# An antibody Fv against a DUF4314 domain-containing protein

The binder covers a face of strands and adjoining loops on the DUF4314 domain-containing protein from a Deltaproteobacteria bacterium. This surface mixes nonpolar side chains with basic residues and a pair of neighbouring aspartates. All structures and binding effects described here are computed rather than measured.

Target sequence: MIDVSLKGVRCRAAQEIPDIDGTIGAATEGTIAYELEGEGGQLVNVCWDDGTRSLVSSEEIVITDAVTWQ

Starting Fv: VH: QVQLVESGGGLVKPGGSLRLSCAASGFTFSSYNMTWIRQAPGQGLEWVSYITDRDGKTYYADSVKGRFTISRDNAKNSLFLQMNSLRVEDTAVYYCARDDVDGSLDVWGQGTTVTVSS VL: DIQMTQSPSSLSASVGDRVTITCRASQSIIYDLNWYQQKPGKAPKLLIYAASNLASGVPSRFSGSGSGTDFTLTISSLQPEDFATYYCQQEDSTPRYTFGQGTRLEIK

In silico complex, binder last:
Amino acid sequence: MIDVSLKGVRCRAAQEIPDIDGTIGAATEGTIAYELEGEGGQLVNVCWDDGTRSLVSSEEIVITDAVTWQ
Amino acid sequence: QVQLVESGGGLVKPGGSLRLSCAASGFTFSSYNMTWIRQAPGQGLEWVSYITDRDGKTYYADSVKGRFTISRDNAKNSLFLQMNSLRVEDTAVYYCARDDVDGSLDVWGQGTTVTVSS
Amino acid sequence: DIQMTQSPSSLSASVGDRVTITCRASQSIIYDLNWYQQKPGKAPKLLIYAASNLASGVPSRFSGSGSGTDFTLTISSLQPEDFATYYCQQEDSTPRYTFGQGTRLEIK
């Protein structure tokens, strides 16, 4: 069900992301916890640097880690 | 070996203060968000406070907000909880725990007991 | 706050039994649910994260399932060391975690 292959990879919000507890601002930085397959496609669980977590679409984030995919 | 060890618990009268410490070893303490969880006698687990590794941002349960202060000293691998204006209902075993990026509390200390009694 | 309700509050079972404990969230938490085991006088120990993933070193007789609001912890063949209290915990509203009230599993 969940995919942990990107666990620990740095990312940022590519756009403003609506959330139940408010809005995640564009360029907010975070760390990927895991991915999963949702009804409308791939979803990503992100732990933002302020400690909040969001389940977002993969299109809403950009990987920023300089060294990935080994 | 990954380890968290709490200290600083004791007996205190209502309105008093205590400072809890949590010493970390065996892992890169500065890379983890940290939390305090408490458990009143015979009761379940209750989240108390949280501090992030990157921004140092702090969060508190409503029941302790304004009375408790979480802090960390990454150079000393230490987490702290300053508890002021203590109440009888703050009586509990206090655990520090490491928060993994996946939201799980994967390492816990042994706990330190705080008893608030007149 | 997201409320977590466990059922049953306690149960008695024999070694070898299949045991099921449930946890219900007051709103959807998707897969953001962890399970912990706590023995008397000890700190809780992580068993399951993200609803169904075994933590390192946890025996395969433990399993988790569910999504949304309804979650289940199953022990397929109960061992003597499994008598403990079990807690679910949501991490969807981080950093404001909430725990279920616990399920005490006792020897019959």

Numbering runs sequentially along each chain. Binder residues are marked VH or VL, and unmarked residues belong to the target. Each step is compared with the working design, the best so far.

## The CDR3 loops around Arg53

Step 1. VL Thr94 rests against Arg53. Does VL T94R hurt binding?

Prediction: No, binding is essentially unchanged, and threonine stays. The arginine reaches Cys47 and Gly51, but its charge lies near Arg53, perhaps cancelling any gain.

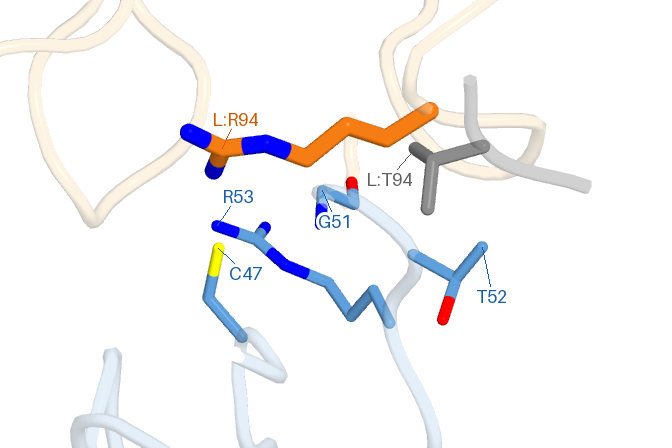
VL T94R, with the old side chain gray, the new one orange, and target Cys47, Gly51 and Arg53 blue. In every panel, a dashed line is a polar contact in that particular model; the description keeps to bonds found in a majority of the models.

Step 2. VH Gly103 grazes Arg53. Is binding preserved, improved or reduced following VH G103F?

Prediction: Reduced, so glycine stays. The variant cannot be placed reliably, leaving the cause uncertain; the loop may lack room for a ring.

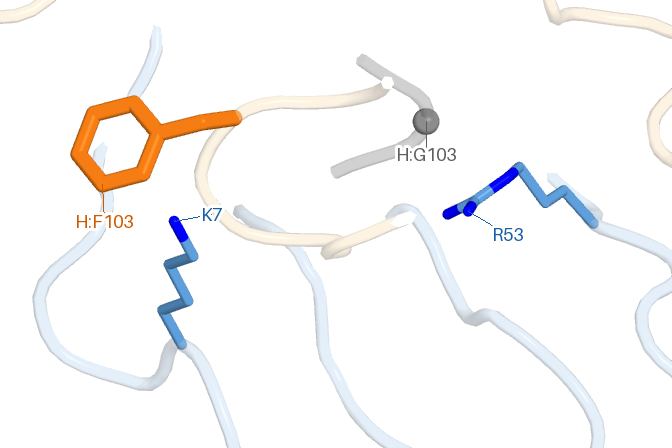
VH G103F laid onto the earlier pose, near Lys7 and Arg53.

## CDR-H2 and the wider charged surface

Step 3. VH Arg54 lies against Arg10, despite their like charges, and forms a salt bridge with Asp49. How does VH R54N alter the interaction?

Prediction: It is diminished, and arginine stays. Asparagine hydrogen-bonds to Asp49 but falls short of Arg10, while VH Asp55 stops packing against Asp49. The lost packing probably outweighs the new bond.

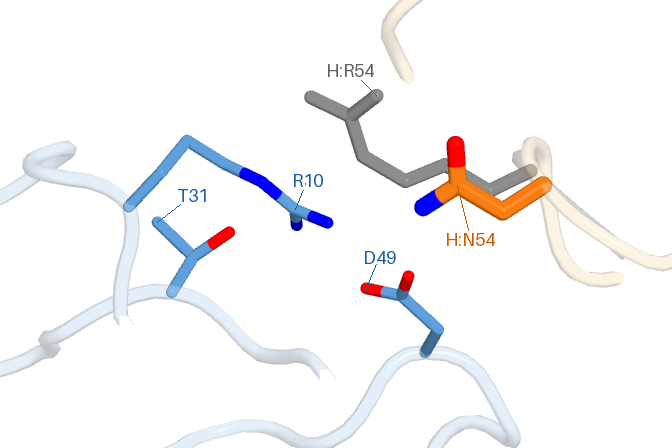
VH R54N beside Arg10 and Asp49.

Step 4. VH Thr52 touches Asp50, and framework residue VL Tyr49 touches Ile2. Do VH T52V and VL Y49L leave binding intact?

Prediction: Yes, essentially untouched, and neither is kept. Both replacements retain those partners. VL Asn53 gains a hydrogen bond to the Ile2 backbone, possibly offsetting packing lost by VH Asp55 and VH Tyr59.

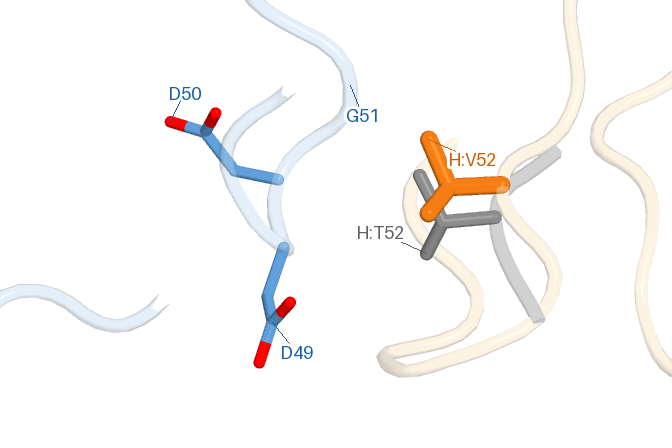
VH T52V beside Asp49, Asp50 and Gly51.

Step 5. VH Asp99 and VL Glu91, in the CDR3 loops, each form a salt bridge with Arg53. Do VH D99W and VL E91Q hurt binding?

Prediction: No, binding is about the same, and the working design stands. Tryptophan finds no steady partner, and glutamine only brushes Tyr34 and Arg53. A new hydrogen bond from VH Tyr50 to the Gly51 backbone may help compensate for both lost bridges.

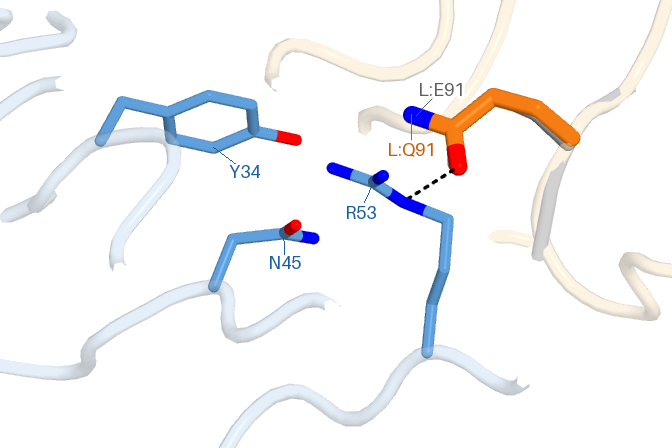
VL E91Q near Tyr34, Asn45 and Arg53.

Step 6. VH Arg54 spans Arg10 and Asp49, while VL Asp32 in CDR-L1 hydrogen-bonds to Asn45. Is binding preserved, improved or reduced following VH R54W and VL D32T?

Prediction: Preserved, with neither adopted. Threonine loses the hydrogen bond, while VL Ser93 gains one to Asp21. Tryptophan still covers Arg10 and Asp49, suggesting that packing matters more here than the salt bridge.

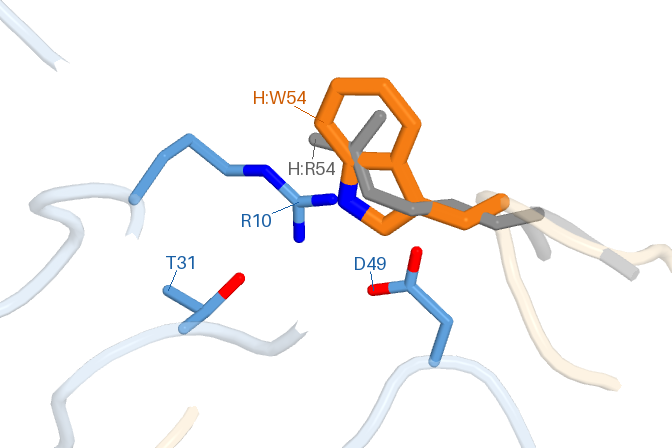
VH R54W beside Arg10 and Asp49.

## The Lys7 patch and the Asp49 loop

Step 7. VH Val101 in CDR-H3 sits against Lys7, Thr31 and Ala33, and its backbone hydrogen-bonds to Arg53, which VL Asp92 skims. How do VH V101G and VL D92G alter the interaction?

Prediction: It is greatly diminished, and both are discarded. No dependable pose emerges. Lost valine packing and floppier loops are plausible causes, but the two substitutions cannot be separated.

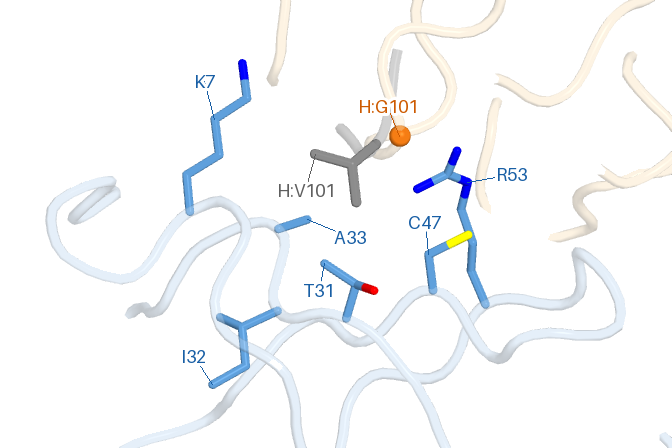
VH V101G laid onto the earlier pose, near Lys7, Thr31, Ala33 and Arg53.

Step 8. VH Arg54 contacts Arg10 and Asp49. Does VH R54G leave binding intact?

Prediction: No, it impairs binding and is dropped. Glycine holds neither partner, and VH Asp55 also loses contact with Asp49. As with asparagine, missing packing is the likely cost.

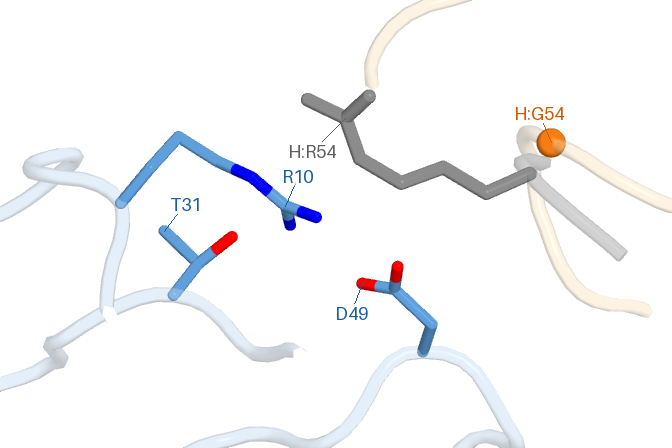
VH R54G near Arg10 and Asp49.

Step 9. VL Tyr49 leans on Ile2. Does VL Y49D hurt binding?

Prediction: No, binding is essentially unchanged, and tyrosine stays. Aspartate trades the nonpolar contact for a salt bridge with Lys7, apparently an even exchange.

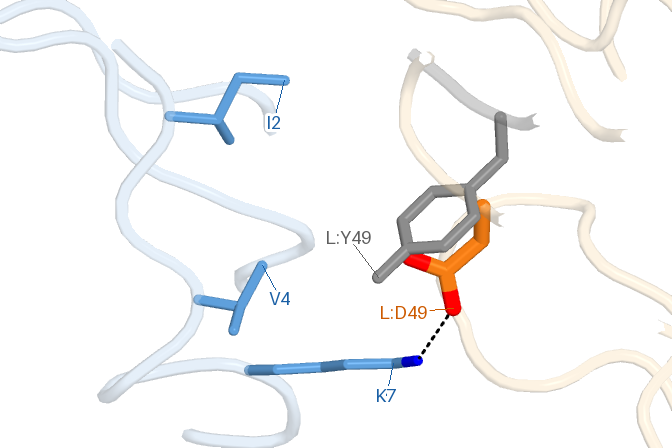
VL Y49D near Ile2, Val4 and Lys7.

Step 10. VH Asp102 in CDR-H3 forms a salt bridge with Lys7, and VL Pro95 in CDR-L3 grazes Gly51 and Thr52. Is binding preserved, improved or reduced following VH D102V and VL P95A?

Prediction: Improved, and both enter the working design. Valine packs against Lys7 and Ala33, while alanine only brushes Gly51. Elsewhere, VL Tyr31 gains a hydrogen bond to the Met1 backbone and VH Arg54 loses its salt bridge. Lysine's hydrocarbon stem and the Ala33 methyl plausibly suit a nonpolar neighbour, though either substitution could supply the gain.

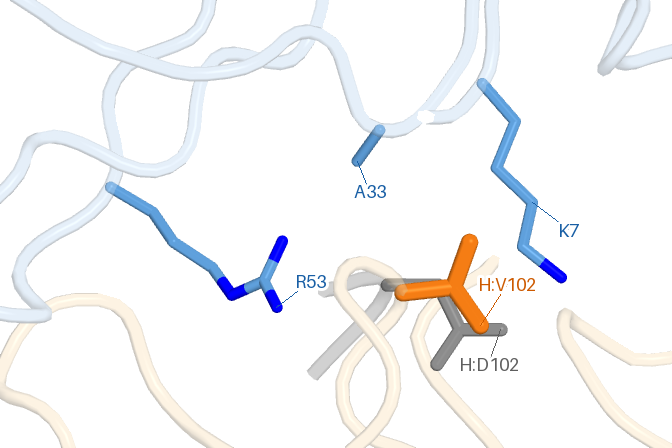
VH D102V beside Lys7 and Ala33.

Step 11. In CDR-H2, VH Tyr50 lightly touches Gly51, and VH Arg54 still lies against Arg10 and Asp49. How do VH Y50F and VH R54Y alter the interaction?

Prediction: It is greatly diminished, and neither is kept. Without a trustworthy pose, contacts cannot explain the loss. The earlier tolerance of tryptophan at VH 54 evidently does not extend to this aromatic pair.

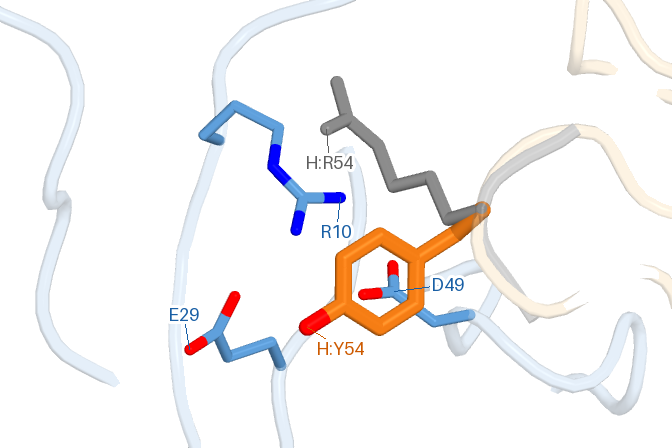
VH R54Y laid onto the earlier pose, near Arg10, Glu29 and Asp49.

## The VL loops and the CDR-H2 edge

Step 12. VH Asp55 sits against the like-charged Asp49. VL Tyr31 touches Met1 and Ile2 and hydrogen-bonds to the Met1 backbone. Do VH D55K and VL Y31W leave binding intact?

Prediction: No, they impair binding and are set aside. Lysine touches Asp49 without forming a salt bridge, and tryptophan lies against Leu55 instead. Losing the hold on the target's N-terminus may outweigh any relief of repulsion.

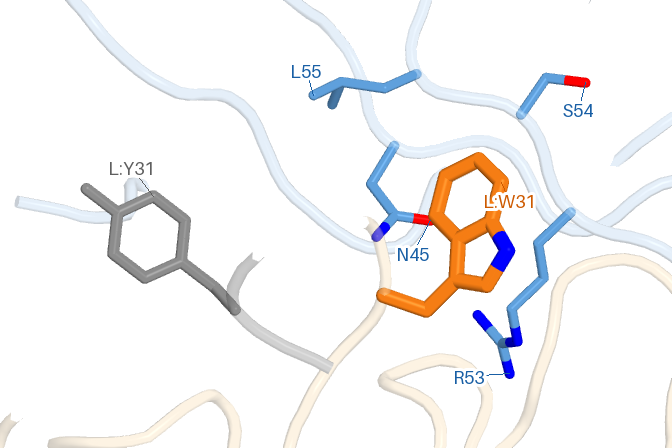
VL Y31W near Asn45, Arg53 and Leu55, with the old binder laid onto the new pose.

Step 13. VL Glu91 forms a salt bridge with Arg53. Does VL E91Q alone hurt binding?

Prediction: No, it helps, and it joins the working design. Glutamine packs against Arg53, which retains VH Asp99 as a charged partner. One acid may suffice there, with a second costly to strip of water. That would fit step 5, where removing both brings no predicted gain.

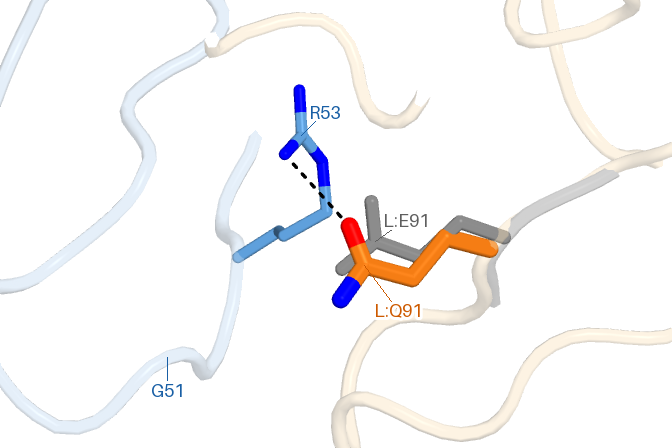
VL E91Q beside Gly51 and Arg53.

Step 14. VH Thr52 touches Asp50 and now hydrogen-bonds to the Asp49 backbone. Is binding preserved, improved or reduced following VH T52V alone?

Prediction: Reduced, so threonine stays. Valine keeps the Asp50 contact but lacks the hydroxyl for that bond, and VH Tyr50 and VH Asp55 lose packing. The bond is absent from the starting design, which may explain the tolerance in step 4.

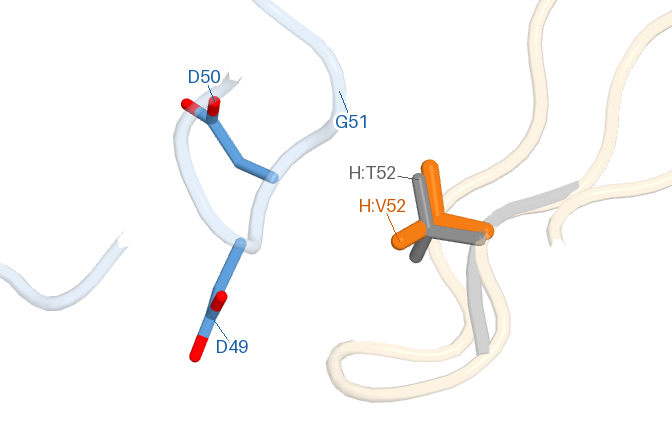
VH T52V beside Asp49, Asp50 and Gly51.

Step 15. In CDR-L2, VL Ala50 just reaches Ile2 and Tyr34, and VL Asn53 touches Val4. How do VL A50V and VL N53Q alter the interaction?

Prediction: It is enhanced, and both are carried forward. Valine settles against Ile2 and Tyr34 and glutamine stays on Val4, although VL Tyr31 loses its bond to Met1. Better filling of this nonpolar patch is the likely reason, with credit belonging to the pair.

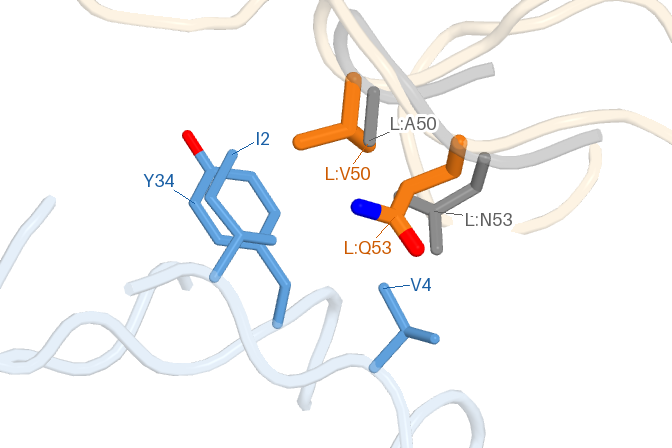
VL A50V and VL N53Q beside Ile2, Val4 and Tyr34.

Step 16. VL Tyr31 now rests on Ile2 and Leu36, while VL Tyr49 skims Val4 and Lys7. Do VL Y31K and VL Y49L leave binding intact?

Prediction: No, they impair binding, and both tyrosines stay. Lysine keeps Ile2 but misses Leu36, leucine only grazes Lys7, and VL Gln53 shifts from Val4 to Ile2. Since VL 49 tolerates earlier changes, losing the ring at VL 31 is the likelier, though unproven, cause.

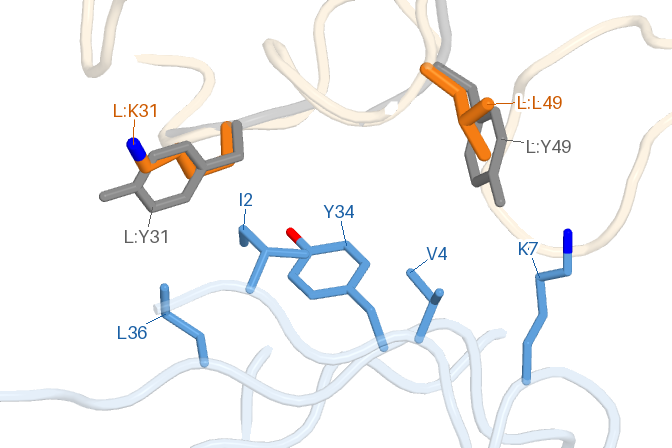
VL Y31K and VL Y49L near Ile2, Val4, Lys7 and Leu36.

Step 17. VH Asp55 touches Asp49 and Asp50, and VL Asp32 now packs against and hydrogen-bonds to Tyr34. Do VH D55E and VL D32N hurt binding?

Prediction: No, binding is essentially unchanged, and neither is adopted. Both conservative replacements keep those contacts, which probably explains the tie.

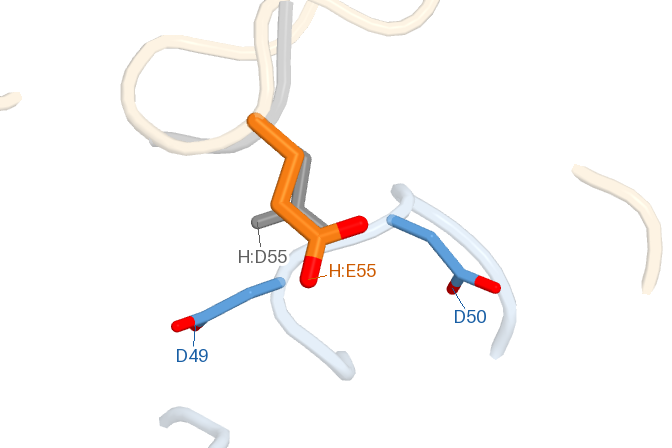
VH D55E beside Asp49 and Asp50.

## The whole interface

The best design carries VH D102V with VL A50V, N53Q, E91Q and P95A. It is predicted to bind far better than the starting Fv, and its interface is modelled with confidence.

Final Fv: VH: QVQLVESGGGLVKPGGSLRLSCAASGFTFSSYNMTWIRQAPGQGLEWVSYITDRDGKTYYADSVKGRFTISRDNAKNSLFLQMNSLRVEDTAVYYCARDDVVGSLDVWGQGTTVTVSS VL: DIQMTQSPSSLSASVGDRVTITCRASQSIIYDLNWYQQKPGKAPKLLIYVASQLASGVPSRFSGSGSGTDFTLTISSLQPEDFATYYCQQQDSTARYTFGQGTRLEIK

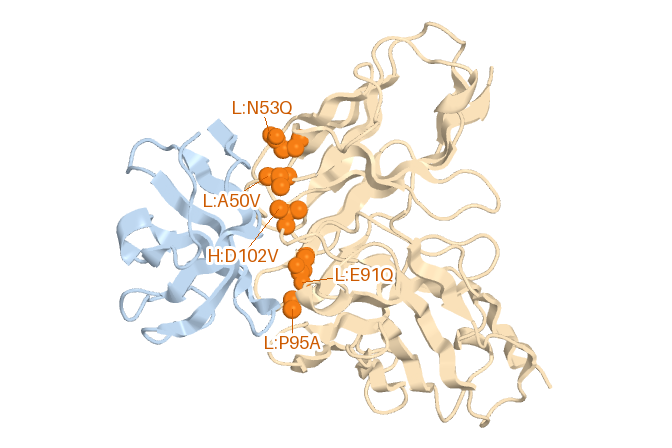
The final complex, with the target pale blue, the binder pale orange and side chains that differ from the start as orange spheres.

What does this target want from a binder?

The predictions favor compact nonpolar side chains at VH 101 and VH 102, over Thr31, Ala33 and Lys7, and at VL 50, against Ile2 and Tyr34. Nearby, they favor VL Tyr31 on Ile2 and Leu36, and VL Gln53 on Val4. All these preferences rest on paired substitutions.

Around Arg53 they favor neutral VL Gln91, with VH Asp99 supplying the salt bridge; VH Asp100 likewise pairs with Lys7. At the acidic loop they favor the hydroxyl-bearing VH Thr52 and a VH 54 side chain that packs against both Arg10 and Asp49, as arginine does.

They argue against short residues at VH 54, valine at VH 52 and a bulky ring at VH 103. They also disfavor the pairs that replace VL Tyr31 and, most strongly, VH V101G with VL D92G and VH Y50F with VH R54Y.